# A nanobody against the tRNA-specific adenosine deaminase of *Candidatus* Westeberhardia cardiocondylae

Target, numbered sequentially along the chain: MKMNILCSDEFWMYRAIRLAYYAEYEGEVPVGSIITLNNEVIGEGWNCSIKNSDPSSHAEIVSLRQGGKYINNYRLLQTTMYVTLEPCIMCMGAIIHARVERLVFGAENSKKNGVVKILLSLSNILEINHNINITSGVLEKLCSLQLKNFFRQIRCKIKTIFYW

Starting nanobody, numbered the same way: QVQLVESGGGLVQAGGSLRLSCTASGRIPPPRTYAWFRQAPGKEREFLATVATNPGPTYYMDSVKGRFTISRDKGKNTVYLQMDSLKPEDTAVYYCTATVGGEPLGDYWGQGTQVTVSS

Predicted complex (target, then binder):
Amino acid sequence: MKMNILCSDEFWMYRAIRLAYYAEYEGEVPVGSIITLNNEVIGEGWNCSIKNSDPSSHAEIVSLRQGGKYINNYRLLQTTMYVTLEPCIMCMGAIIHARVERLVFGAENSKKNGVVKILLSLSNILEINHNINITSGVLEKLCSLQLKNFFRQIRCKIKTIFYW
Amino acid sequence: QVQLVESGGGLVQAGGSLRLSCTASGRIPPPRTYAWFRQAPGKEREFLATVATNPGPTYYMDSVKGRFTISRDKGKNTVYLQMDSLKPEDTAVYYCTATVGGEPLGDYWGQGTQVTVSS
């Protein structure tokens, strides 16, 4: 029996959260990313920066690479990216360059001003010729707590080691 | 191979309550994420609620928030869905799912339990 699942933003973000848990299991910052086309997954990614010794190996980049291979094209037209944390400036550049149509994210990046907001305010100056539809706050509390818990655990381990 | 078994479904009058259980037949290594879905006749299966394994934050879709409560029994590999203030539109087959932290593509699903809410 084929399973028909309602493909809501919340369902896809739930799937991205599961990928973020996989990153956390690997000792990475828990960020997960899914790219869909016509309600099908074409790319999945999780943060792999430490494992790969690669500062660009973010969830968004990993999922973009898979998506490009899946459709055999570096332009991912009519796609939606679901990511558990607001993308950084590097990932936003890649998302825009890939021509992703819609970006959905859960938690805002609390370290600095929202990069998404900054890039949108500068789009005329930078002559960005791709409009991206932004949706934020999907499963935000769960995404934020996942990050908060991870960093709390890291701080506890660092304190324990340095106490000796 | 892990099997999930849902139980606790049945026929209930509107305004009533039911408590669904989901028990794994084998070991599911941590971390585990549990979720409940439902599928009404002629409709697509919809995501309802999830609970993370550690720590255990919960999330509920607006359609069930405040009426449904997801919880788990740490010692028995069991997750529950307490359903209060049931409405006829809650009539559906209810499914639980579990995801192992090291298997991003793998889902374990139960066979479902029928909940019927009469007016």

Every structure and every verdict on binding below was computed, not measured.

## The binder's loops around Y14, Y22 and N149

Round 1 made P30T/A35N in CDR1. P30 only grazed the target's Y25, while A35 packed against the target's Y14. The pair was predicted to impair binding severely, so the working design stayed as it was. Neither new residue could be placed with confidence, so there were no new contacts to read. One plausible reason is that asparagine put a larger, polar group where a small alanine had met an aromatic ring.

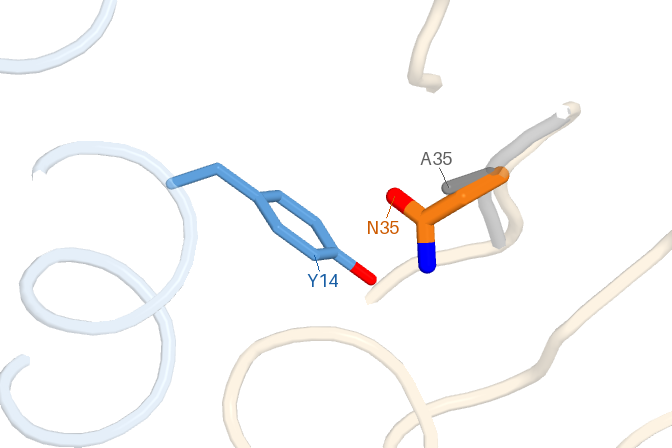
A35N beside the target's Y14, with the old side chain in gray, the new one in orange and the target's residue in blue; the variant is laid onto the earlier design's pose. The close-ups each come from a single predicted structure, whose polar contacts are dashed; some don't hold up in repeat predictions, and the text doesn't count them.

Round 2 made T50N/P104V. T50, in CDR2, packed on the target's Y14; P104, in CDR3, packed on the target's L19 and Y22. The edited nanobody scored far below the working design, and both edits were dropped. Its placement was too uncertain to show what either new side chain touched, so the contacts offer no explanation.

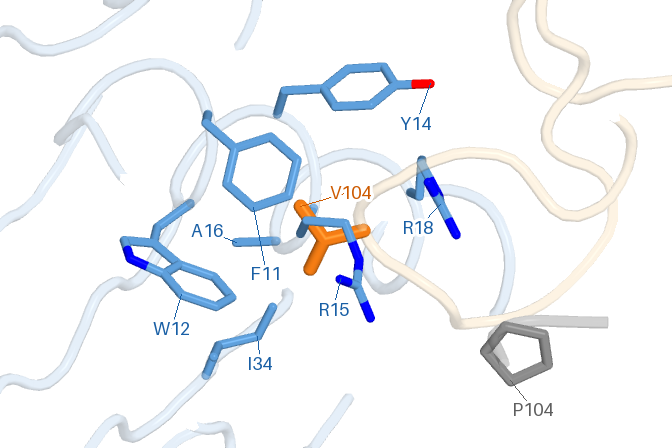
P104V with the target's F11, W12, Y14, R15, A16, R18 and I34, the variant laid onto the earlier design's pose.

Round 3 made P55H/E103M. P55 in CDR2 packed on the target's N149, and E103 in CDR3 lightly brushed the target's Y22. Predicted affinity was much lower, and the working design was unchanged. Again the model gave no dependable position for either new residue, and the cause remains open.

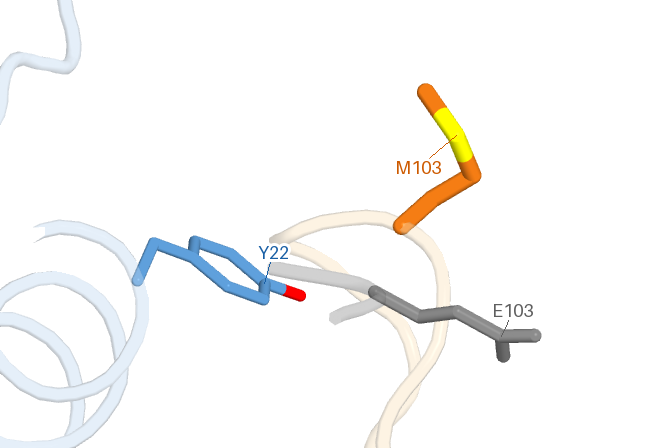
E103M beside the target's Y22.

## CDR3 beside R15 and R18

Round 4 made T97S/D107E, both in CDR3. T97 had slight contact with the target's Y14, and D107 formed a salt bridge with the target's R18. This combination was predicted to bind far more tightly, and both edits entered the working design. S97 kept the same slight contact, while E107 now paired with the target's R15 instead of R18. Elsewhere, the binder's R32 gained a salt bridge with the target's E24 and Y59 a hydrogen bond to the target's E10, though T99 lost its hydrogen bond to R18. Glutamate keeps aspartate's negative charge on a longer side chain, which may suit this basic patch better, but the two edits were not separated.

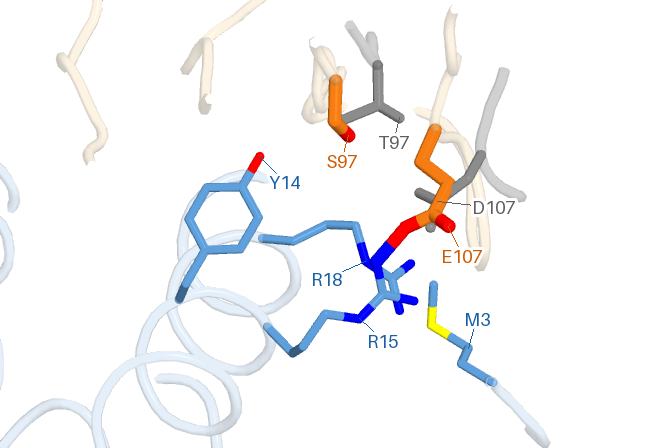
D107E and T97S with the target's M3, Y14, R15 and R18.

## CDR2 at L142 and CDR3 at Y21

Round 5 made P57V/G101L. P57 in CDR2 packed on the target's K141, L142 and L145; G101 in CDR3 only skimmed the target's Y21, Y22 and Y25. The complex was predicted to be more stable, a clear gain, and both edits were carried forward. V57 held the same three contacts, while L101 packed on Y21 and Y25. E107 now bridged both R15 and R18, and T99 regained its hydrogen bond to R18. A likely contributor is the greasy leucine side chain, which gave the target's tyrosines something to pack against where glycine had none.

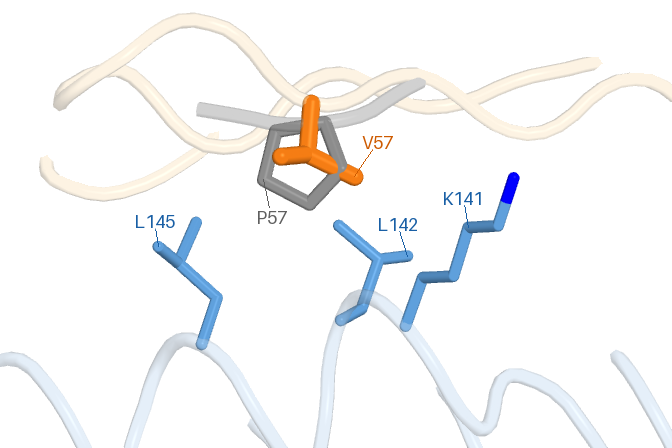
P57V with the target's K141, L142 and L145.

## CDR1 and CDR3 around Y21

Round 6 made T33A/L105I. T33 in CDR1 packed on the target's Y21, and L105 in CDR3 packed on the target's R18 and Y22. The edits were predicted to destabilize the complex badly and were not kept. A33 had only marginal contact with Y21, and I105 held Y22 but lost R18. The reduced packing may account for part of the loss.

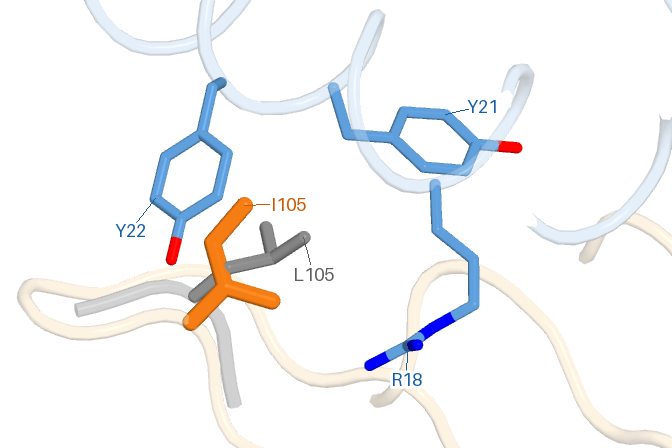
L105I with the target's R18, Y21 and Y22.

Round 7 made T33Y/G102F. T33 was still packed on the target's Y21, and G102 made faint contact with Y22 and Y25. The result scored far below the working design, which stood. Y33 actually gained packing on the target's I17 and L142 while keeping Y21, whereas F102 managed only weak contact with Y25. The contacts do not explain the drop; they do show that more packing at one residue need not mean a better predicted complex.

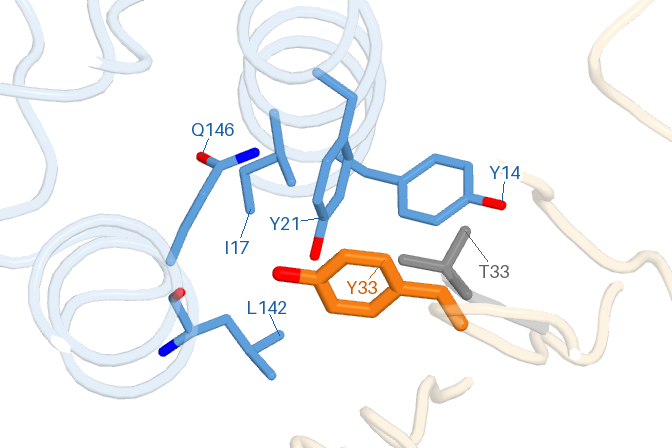
T33Y with the target's Y14, I17, Y21, L142 and Q146.

## The arginine pair and its surroundings

Round 8 made T99V/E107V in CDR3. T99 hydrogen-bonded to the target's R18 and packed on it; E107 packed on R18 and formed salt bridges with both R15 and R18. Binding was predicted to be much weaker, and neither edit was retained. V99 packed on R18 and Y21, and V107 packed on R18, but the hydrogen bond and both salt bridges were gone. Losing a negative charge beside two arginines is a probable reason.

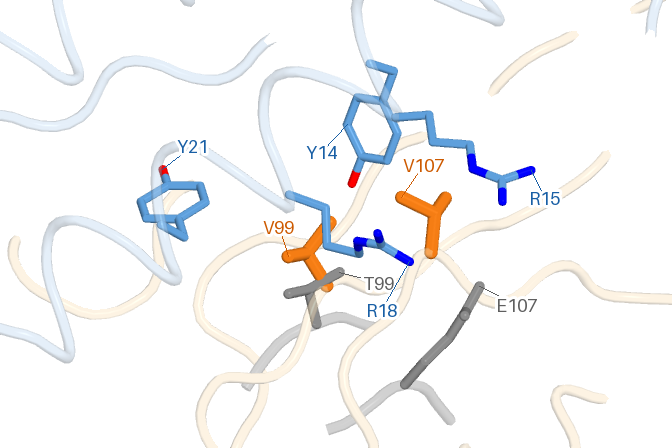
T99V and E107V with the target's Y14, R15, R18 and Y21.

Round 9 made E103D/G106L. E103 sat near the target's E26, a like charge, and G106 had minimal contact with the target's R18. Predicted affinity was far lower, and the working design held. D103 was no longer close to E26 and only touched Y22 in passing; L106 made no more of R18 than glycine had. Nothing in these contacts accounts for so large a loss.

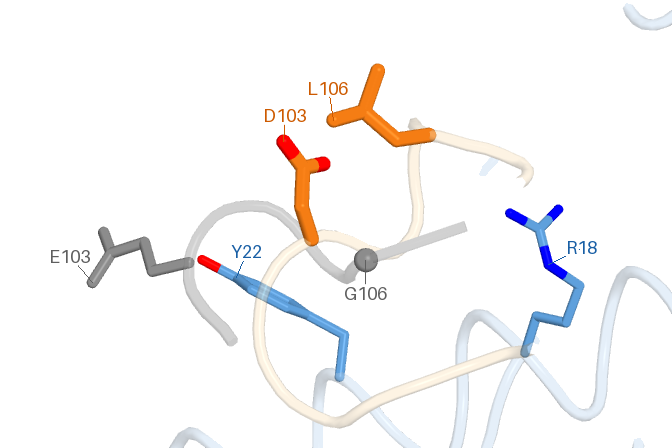
E103D and G106L with the target's R18 and Y22, the old binder laid onto the new pose.

Round 10 made R32D/E107D. R32 in CDR1 packed on the target's Y21 and paired with the target's E24, while E107 bridged R15 and R18. The pair was predicted to impair binding greatly, so R32 and E107 remained. D32 kept only a trace of contact with Y21 and had no salt bridge; D107 paired with R18 alone. The shorter acid's loss of R15 probably mattered, as may the reversed charge at position 32.

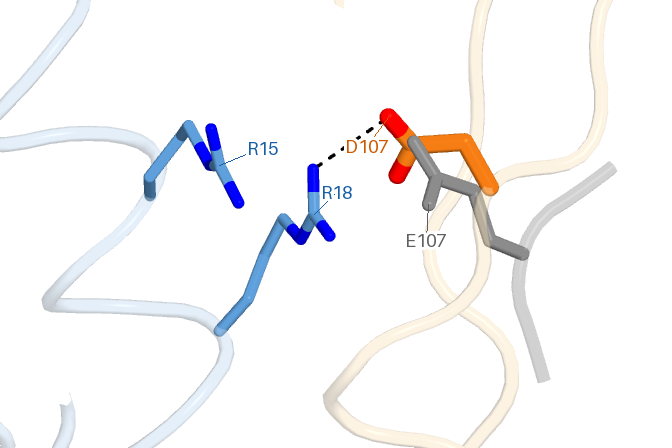
E107D with the target's R15 and R18.

Round 11 made P55F/E107Q. P55 packed on the target's L145, and E107 again held both arginines. This version was predicted to bind far more weakly and was set aside. Neither replacement had a trustworthy modelled position. Glutamine is similar in size to glutamate but uncharged, so the missing charge is a reasonable suspect, though P55F could have contributed.

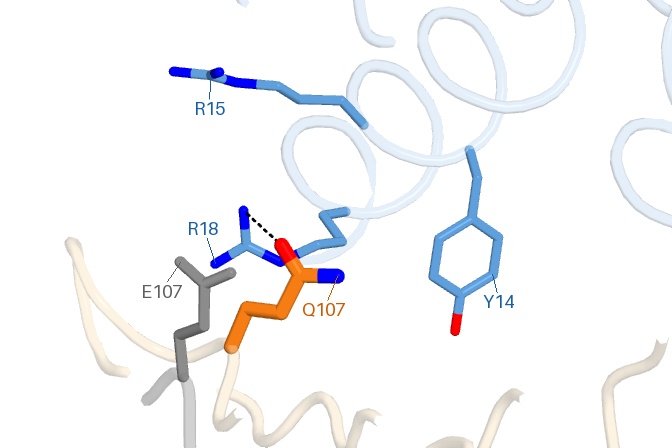
E107Q with the target's Y14, R15 and R18.

## CDR2 at E10, L139 and L142

Round 12 made Y59S/E103P. Y59 in CDR2 packed on the target's E10 and L139; E103 lay near E26. The complex was predicted to be much less stable, and the edits went no further. S59 made only glancing contact with L139 and L142. P103 gained packing on Y25, but E107 lost its salt bridge with R15. Serine is too small to replace tyrosine's broad aromatic surface, which may explain some of the damage.

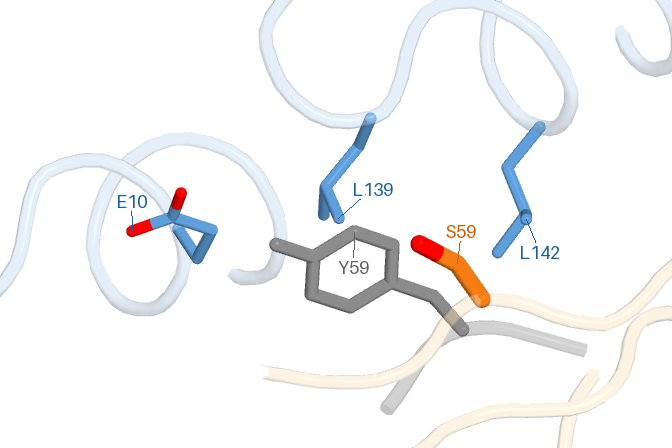
Y59S with the target's E10, L139 and L142.

Round 13 made V57Y/Y59R. V57 packed on the target's K141, L142 and L145, and Y59 on E10 and L139. The double edit scored far below the working design, which again stood. With no reliable placement for either residue, the contacts cannot say which edit did the harm.

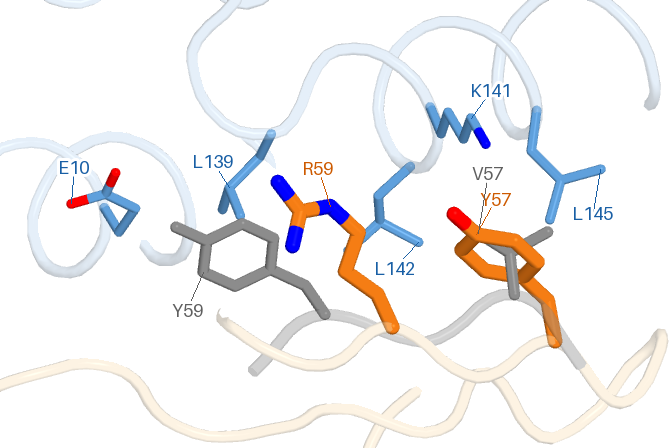
V57Y and Y59R with the target's E10, L139, K141, L142 and L145.

## CDR2 at N149 and nearby CDR3

Round 14 made P55Y/P104G. P55 packed on the target's L145, while P104 had no lasting contact with the target. Predicted affinity was clearly higher, and both edits joined the working design. Y55 packed on N149, and G104 came only lightly against Y22. T33 gained a hydrogen bond to Y14, L101 added packing on Y22, and L105 added packing on L19, although R32 lost its salt bridge with E24. Tyrosine's larger surface may help at position 55, but the share owed to P104G is unknown.

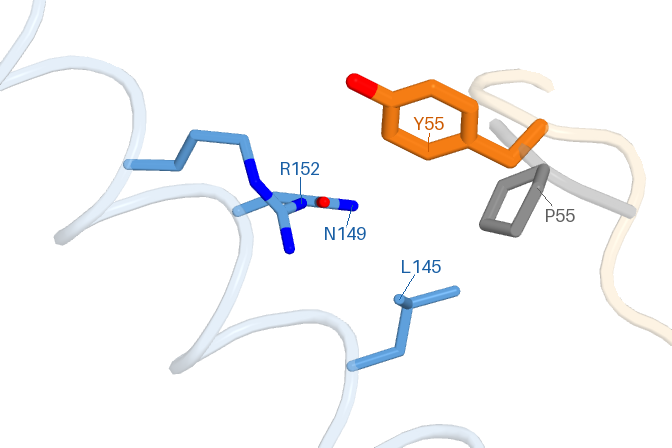
P55Y with the target's L145, N149 and R152.

Round 15 made Y59R/T99D. Y59 packed on the target's E10 and L139; T99 packed on and hydrogen-bonded to R18. The outcome was a severe predicted loss of binding, and the working design did not change. No confident position emerged for R59 or D99, so the cause is unresolved, even though an acid near R18 might have looked favorable on charge alone.

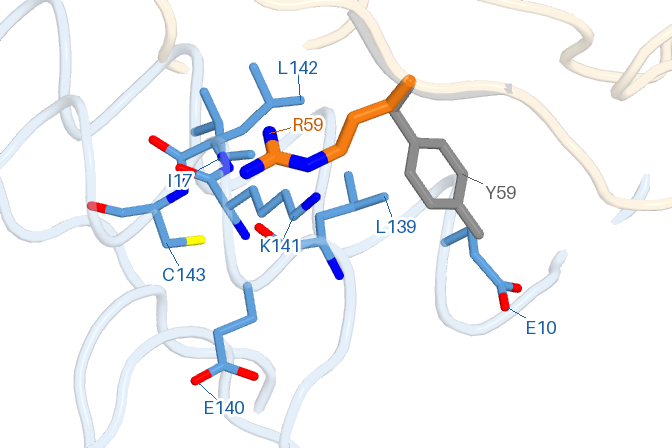
Y59R with the target's E10, I17, L139, E140, K141, L142 and C143, the variant laid onto the earlier design's pose.

Round 16 made Y55Q/T99E. Y55 packed on the target's N149, and T99 kept its packing and hydrogen bond at R18. The edited binder was predicted to bind much more weakly, and Y55 and T99 stayed. Q55 packed on L145 and hydrogen-bonded to N149, and E99 formed a salt bridge with R18. Against those gains, L105 lost L19 and G106 lost its backbone hydrogen bond to R18. Those losses may have outweighed the new polar contacts.

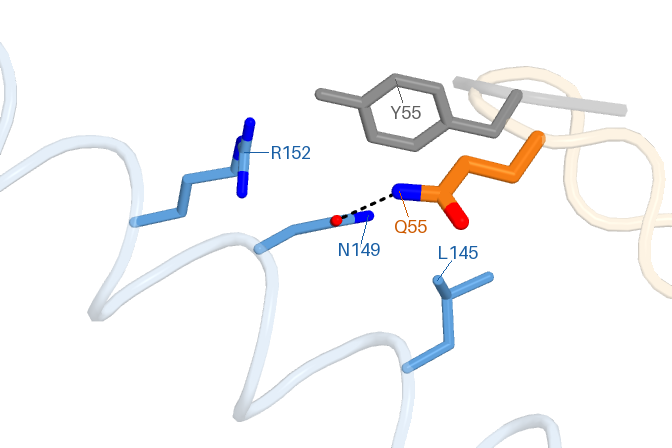
Y55Q with the target's L145, N149 and R152.

## Y59 and G106

Round 17 made Y59P/G106S. Y59 packed on the target's E10 and L139, and G106 gave a backbone hydrogen bond to R18. The pair was predicted to destabilize the complex strongly and was rejected. P59 packed on L142 instead, S106 had no stable contact, and the whole binder shifted, with framework residue E44 leaving N4 and I5 for C7 and S8. Proline lacks tyrosine's aromatic ring, a likely part of the loss.

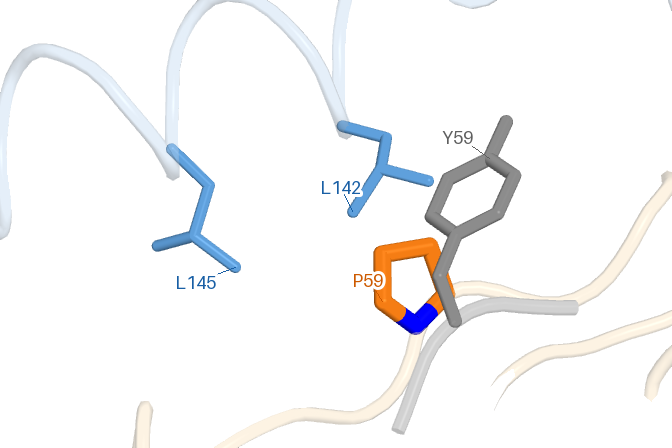
Y59P with the target's L142 and L145, the old binder laid onto the new pose.

## The final complex

The best design was the one from round 14, carrying T97S/D107E, P57V/G101L and P55Y/P104G. It was predicted to bind far more tightly than the starting nanobody.

Final nanobody: QVQLVESGGGLVQAGGSLRLSCTASGRIPPPRTYAWFRQAPGKEREFLATVATNYGVTYYMDSVKGRFTISRDKGKNTVYLQMDSLKPEDTAVYYCSATVLGEGLGEYWGQGTQVTVSS

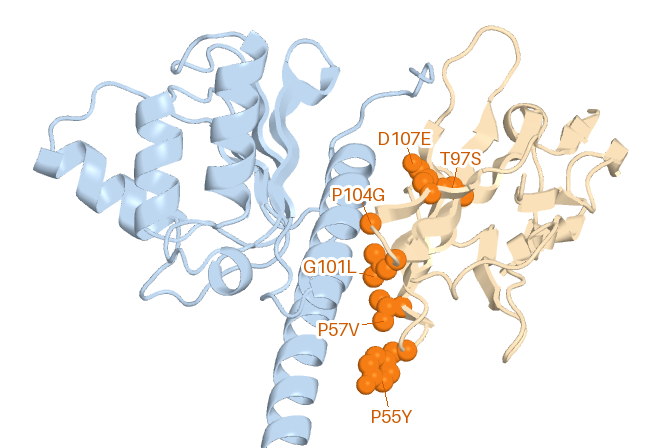
The whole final complex, target in pale blue and binder in pale orange, with the side chains that differ from the start as orange spheres.

## What this target wants from a binder

The predictions favor an acid at binder position 107, facing the target's R15 and R18. Glutamate is the best supported choice: aspartate, valine and glutamine there all appeared in pairs that fared much worse. Nearby, threonine at 99 is worth keeping, since valine, aspartate and glutamate all came with large losses.

Around the target's Y21, Y22 and Y25, they favor leucine at 101 and 105, with threonine at 33; both a smaller and a larger residue at 33 accompanied failures. In CDR2, tyrosine at 59 looks important, as serine, arginine and proline all coincided with heavy losses. Valine suits 57, beside L142 and L145, and tyrosine suits 55, by N149, where histidine, phenylalanine and glutamine did poorly in their pairs.

It seems wise to avoid enlarging A35 or T50 near Y14, or adding a side chain at G106. The unedited framework stretch from E44 to F47, which meets the target's N-terminal residues and first helix, is best left alone. Since every round changed two residues at once, these are leanings for single positions, not proofs.